# Side-chain replacements in a nanobody against an Azospirillum toxin

The target is a toxin from Azospirillum, or possibly one domain of it: MHCWDDAKNEANRAKHGIDFAAAVLVFEALTVEFEVADSLARYGEVRLNAFGTIADRLFLCVYTPRCGWRHIISLRRASKKEVQLYG

The starting nanobody binder, numbered sequentially along its chain: DVQLVESGGGLVQPGGSLRLSCAASGRTLIGAPMGWFRQAPGKAREFVVAINFRGITKDAVSLEGRFTISRDNAKNTVYLQINSLRPEDTAVYYCASQKMHPLDIIESEDDADYWGQGTLVTVSS

This is the structural model for those sequences.
């Protein structure tokens, strides 16, 4: 299950051209997950990086886990460096 | 948080083989580095073998390649295959994992974020 703040989804669409509804596709073809460094100290919550492939392109979804759900924070195409490291 | 549970330990004959499993549950992370350590009675815990996100493995040279790690991401499980068992392999075997650096190899205790409670392997003399 995936959820998000509507305001954050709107900001993500404006910034990256991607709707959070696409996050399910990242998790269907997930390659690697790992914690965002210092996220508890910086944001008051644990945040996770999730890289997954949609139509042969690597994407990064940042989320926080909540009681069996994923709360989506951002969703974007992976950078060139990220593709090299995690693609 | 992540919970690691080792299984498969027991009493085995010298020269035999054994496969240990480490199941991860809770807030598990796909592709997280995992490793195996062991502690013989009266000894410090020592590195055995590890695997990272890319499937790159490293083993302790002193173990002469008798210990092989593999993983099944669909089951969130890593395995330790131990071949040609010797009495000196008697130890508690621990699974370890790391949460932040998927390309790292867990070679020391300081590299690990989570530990299982261990499973005892006894090789009869």

Every structure and outcome here is predicted, and none comes from measurement.

## F53I

Does the F53I variant bind the target more tightly than the starting design does?

Result: No, far less tightly, by prediction. In the starting design, which remains the incumbent, CDR2 residue Phe53 rests against target Val32 and Tyr86. The variant has no reliable pose, perhaps because branched isoleucine cannot stand in for a flat ring.

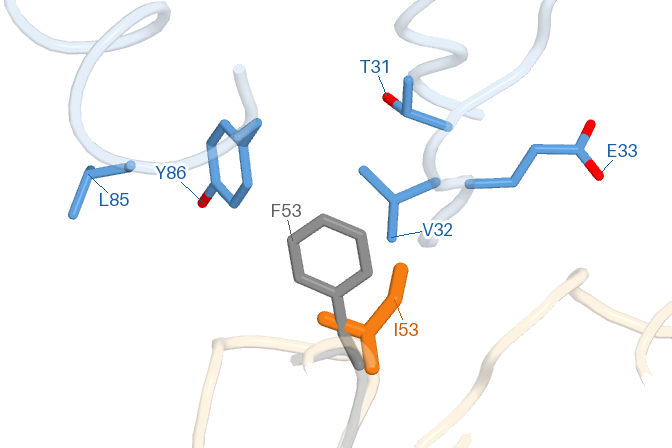
F53I overlaid on the earlier pose, with the old side chain gray, the new one orange and target residues, including Val32 and Tyr86, blue. These views use one predicted model apiece and draw its polar contacts as dashes; the discussion ignores those that don't recur across predictions.

## R27K+L29V+G31R

Does the R27K+L29V+G31R variant enhance binding?

Result: No, it greatly reduces predicted binding. In the incumbent's CDR1, Arg27 leans on target Pro65, Leu29 lies against target Glu33 and Leu48, and Gly31 grazes target Val32. The variant cannot be placed with confidence, and no single replacement can be blamed.

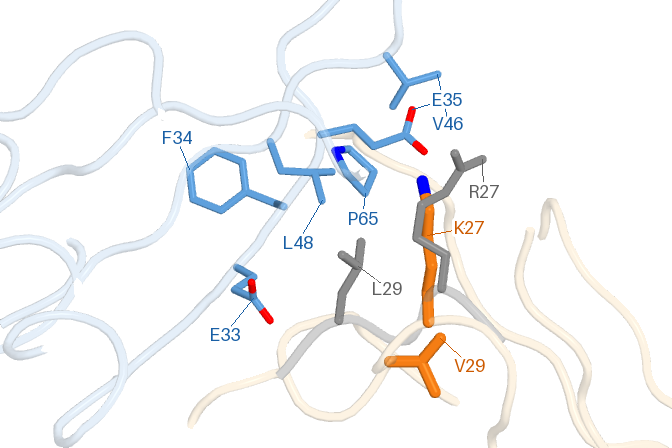
L29V and R27K overlaid on the earlier pose, near target Glu33, Leu48 and Pro65.

## F53W

Is F53W a gain or a loss for binding, in your view?

Result: Seemingly a large loss, as modelled. Tryptophan keeps the binder position aromatic, yet gives no dependable pose. Its double ring may be too bulky for the space beside target Val32 and Tyr86.

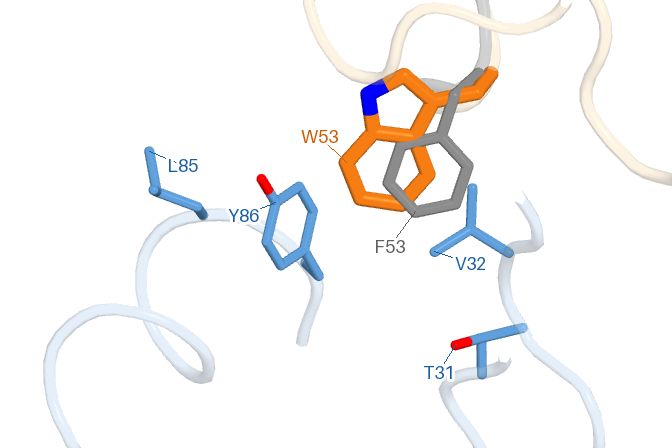
F53W beside target Val32 and Tyr86.

## I30V

What does I30V do to affinity for the target?

Result: It raises predicted affinity, and this variant becomes the incumbent. Like Ile30, the binder's Val30 contacts target Leu30 and hydrogen-bonds through its backbone to target Glu33. It also meets target Val32, suggesting that the shorter side chain settles more snugly against this strand.

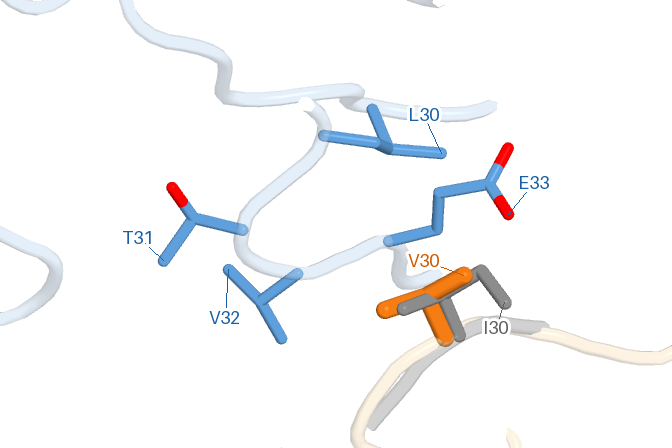
I30V beside target Leu30, Val32 and Glu33.

## M100S+H101N+I105L

Does the M100S+H101N+I105L variant bind more tightly than the incumbent?

Result: No, about as tightly in the prediction, so the incumbent stays. In CDR3, Met100 lies against target Glu35 and Ala37, whereas Ser100 only brushes target Phe34 and Glu35. The binder's Asn101 picks up a faint contact with that same Phe34, and position 105 has no lasting partner either way.

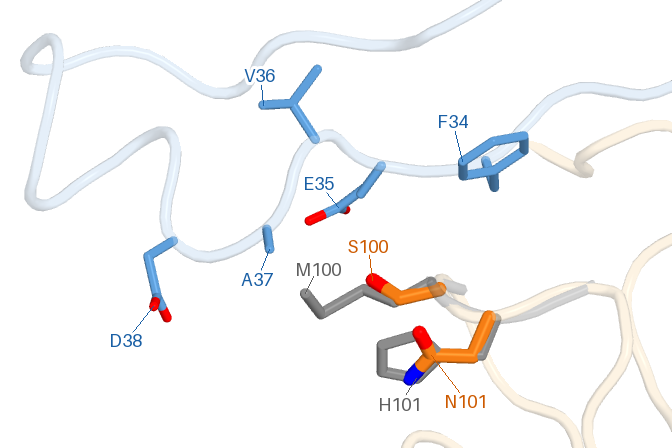
M100S and H101N near target Phe34, Glu35 and Ala37.

## M100S

Does M100S alone enhance binding?

Result: No, it sharply reduces computed binding. Serine gives up methionine's packing against target Glu35 and Ala37. The binder's His101 now engages target Phe34 and Tyr86, but its Arg27 leaves target Pro65, and its Val30 and Arg54 lose hydrogen bonds to target Glu33 and Gln84, respectively. The replacement appears to unsettle the wider interface.

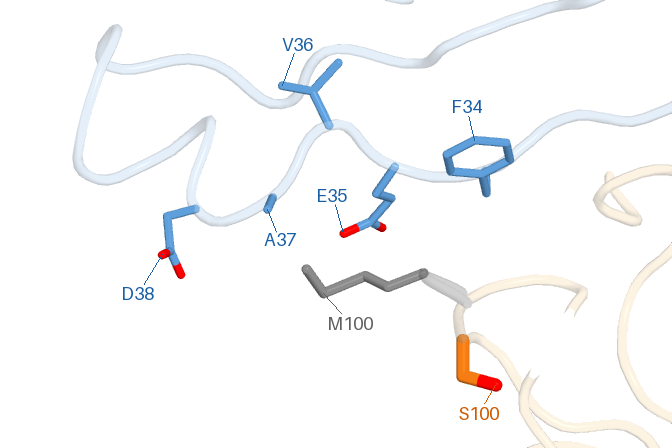
M100S near target Phe34, Glu35 and Ala37.

## I56T+L103R+D110S

Would you call I56T+L103R+D110S a gain or a loss?

Result: Seemingly a gain in modelled binding, and all three replacements carry forward. The binder's Leu103 contacts target Leu85, while the longer Arg103 also reaches target Tyr86. Binder positions 56 and 110 make no stable contact before or after. Arginine's reach is a plausible cause, but this variant does not isolate it.

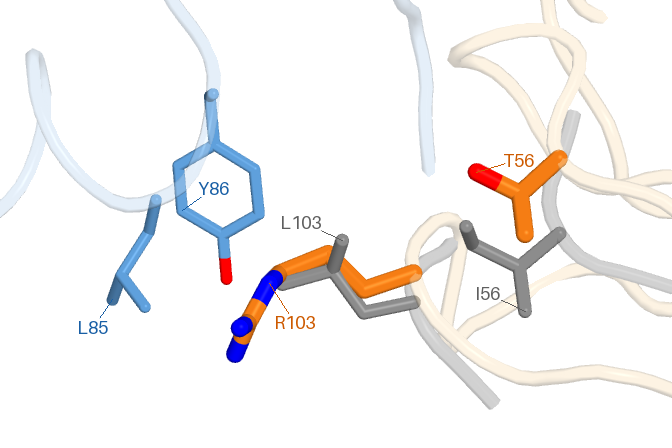
L103R and I56T, with target Leu85 and Tyr86.

## M100S with Thr56, Arg103 and Ser110 present

What does M100S do to affinity in this incumbent?

Result: It lowers predicted affinity. The binder's Met100 now only skims target Phe34, Glu35 and Ala37, so there seems little to lose. Even so, serine drops the touch on Ala37, and the binder's Val30 again loses a hydrogen bond to target Glu33, hinting at an indirect cost.

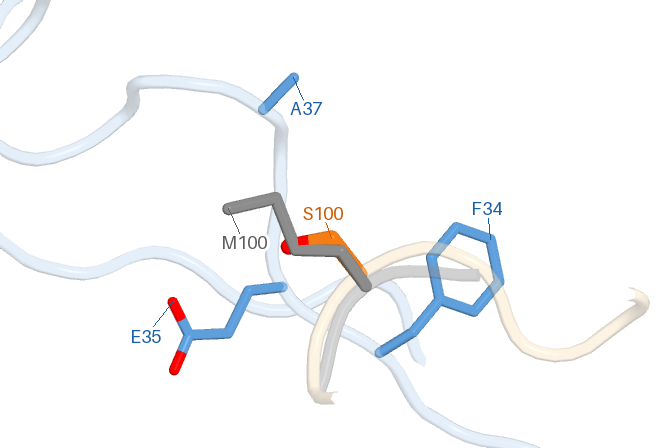
M100S beside target Phe34, Glu35 and Ala37.

## V30I

Does the V30I variant bind more tightly than the incumbent?

Result: No, it is predicted to bind less tightly. Here both binder residues contact target Leu30 and hydrogen-bond to target Glu33, so the contacts do not explain the difference. Still, valine is preferred in both backgrounds.

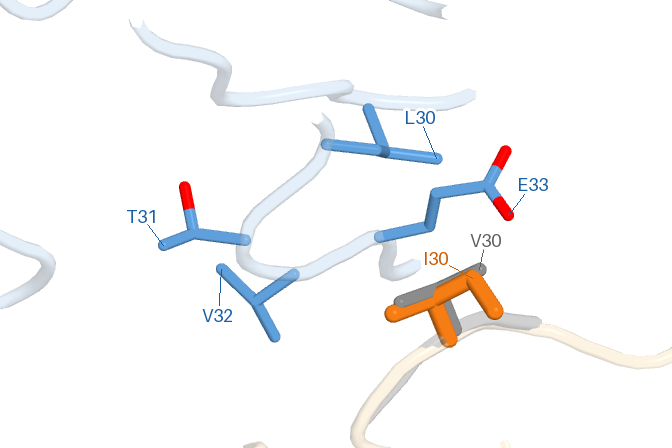
V30I beside target Leu30 and Glu33.

## L29F+M100P+R103L

Does L29F+M100P+R103L enhance binding?

Result: No, expected binding falls steeply, and no trustworthy pose emerges. The binder's Phe29 might crowd target Glu33 and Leu48, its Pro100 might distort CDR3, and its Leu103 might forfeit target Tyr86. These possibilities cannot be separated here.

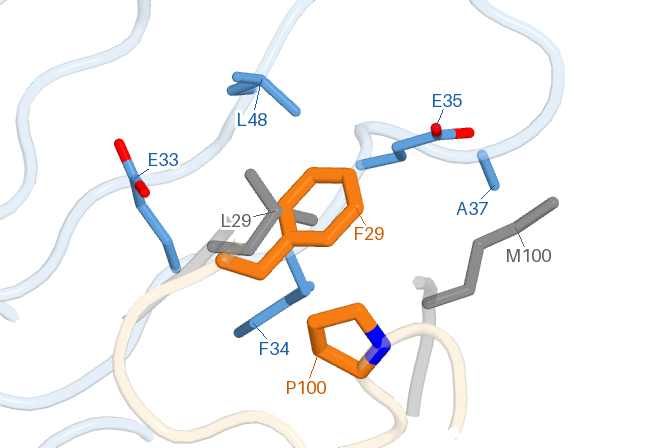
L29F and M100P near target Glu33, Glu35 and Leu48.

## P102A

Is P102A a gain or a loss, would you say?

Result: Seemingly a heavy loss in predicted binding. The binder's Pro102 nestles among target Val32, Phe34 and Tyr86, while the alanine variant has no convincing placement. Proline probably both fills this hydrophobic patch and stiffens CDR3.

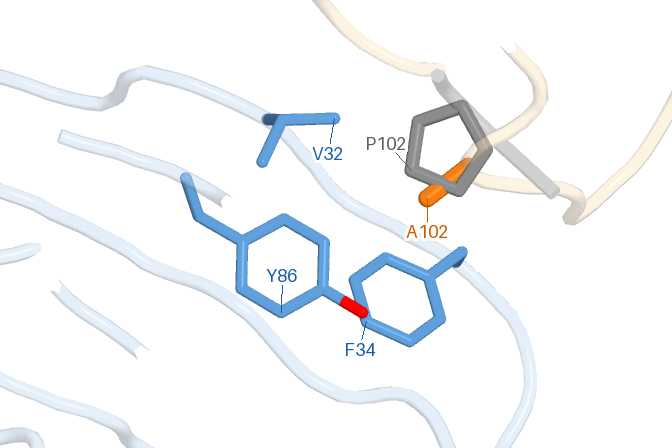
P102A among target Val32, Phe34 and Tyr86.

## R27K+G31R+K99Q

What does R27K+G31R+K99Q do to affinity?

Result: It lowers computed affinity greatly, leaving the pose uncertain. The binder's Lys99 holds target Glu35 through packing, a backbone hydrogen bond and a salt bridge, which neutral glutamine cannot form. However, R27K and G31R also appear in an earlier large loss, so the missing charge need not be the cause.

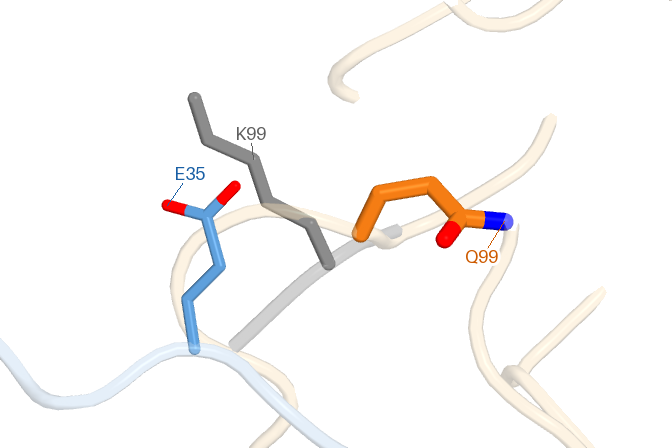
K99Q overlaid on the earlier pose, beside target Glu35.

## F53L

Does the F53L variant bind more tightly than the incumbent?

Result: No, far less tightly, as modelled. The incumbent's Phe53 covers target Thr31, Val32 and Tyr86, and leucine yields no secure pose. With isoleucine and tryptophan also disfavored, the site seems to need phenylalanine's shape as well as its hydrophobicity.

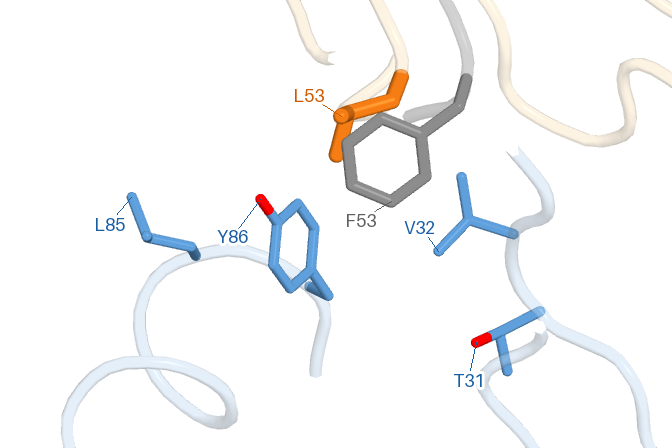
F53L beside target Thr31, Val32 and Tyr86.

## G31T

Does G31T enhance binding?

Result: No, it severely reduces predicted binding. The binder's Gly31 scarcely meets target Val32, yet threonine leaves the placement in doubt. There may be no room for a side chain, or the loop may need a backbone shape that favors glycine.

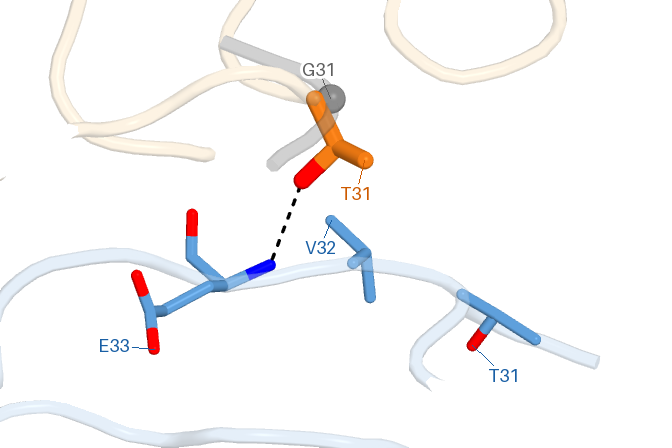
G31T near target Thr31, Val32 and Glu33.

## L29V+V30L+F53I

Do you judge L29V+V30L+F53I a gain or a loss?

Result: Seemingly a large loss in computed binding. The replacements alter hydrophobic side chains facing target Leu48, Leu30 and Tyr86, and no reliable pose results. F53I is costly by itself in the starting design, so this says little about the other two.

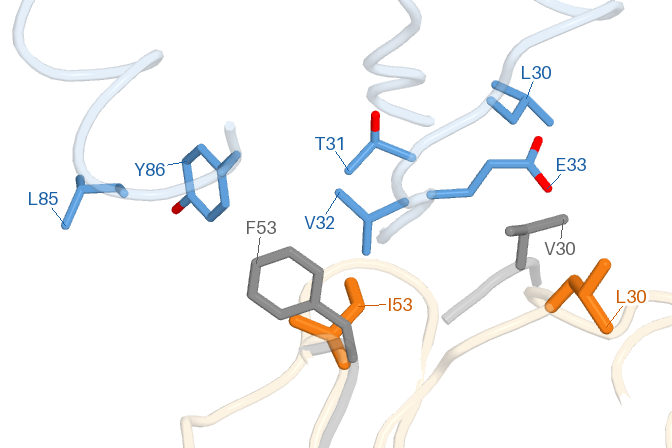
V30L and F53I overlaid on the earlier pose, near target Leu30, Val32 and Tyr86.

## Q98R+M100S+H101N

What does Q98R+M100S+H101N do to affinity?

Result: It raises predicted affinity, giving a new incumbent. The binder's Arg98, like Gln98, has no persistent contact, its Ser100 brushes target Phe34 and Glu35, and its Asn101 grazes that Phe34. Such light contacts do not explain the gain. Since M100S loses alone but not in either variant containing H101N, asparagine may compensate for it, though neither H101N nor Q98R is tested alone.

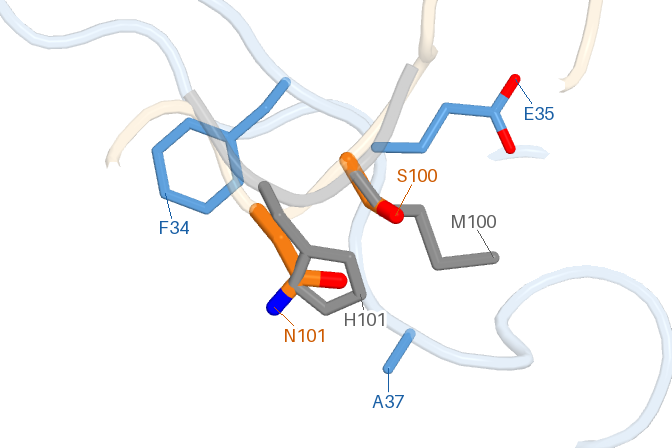
M100S and H101N beside target Phe34, Glu35 and Ala37.

## What this target wants from a binder

The best design carries I30V+I56T+Q98R+M100S+H101N+L103R+D110S and is predicted to bind far better than the start, with a confidently modelled interface: DVQLVESGGGLVQPGGSLRLSCAASGRTLVGAPMGWFRQAPGKAREFVVAINFRGTTKDAVSLEGRFTISRDNAKNTVYLQINSLRPEDTAVYYCASRKSNPRDIIESESDADYWGQGTLVTVSS

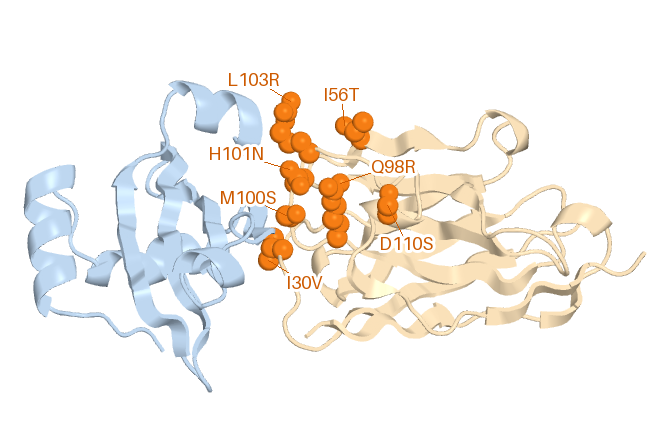
The final complex, with the target pale blue, the binder pale orange and side chains that differ from the start as orange spheres.

Along the target's Thr31 to Glu35 strand, the predictions favor backbone pairing from binder positions 30 and 99, with valine preferred to isoleucine at 30. The binder also retains Lys99 for its salt bridge to target Glu35, Leu29 against target Glu33 and Leu48, and Arg27 against target Pro65, although none of these three is varied alone.

Around target Val32 and Tyr86, the predictions favor the rings of the binder's Phe53 and Pro102. Long arginine side chains complete this patch: binder Arg103 lies against target Leu85 and Tyr86, and binder Arg54 hydrogen-bonds to the backbone of target Gln84, Leu85 and Gly87.

In the binder, the predictions argue against aliphatic or larger aromatic side chains at 53, trimming Pro102, adding bulk at Gly31, and introducing Ser100 on its own.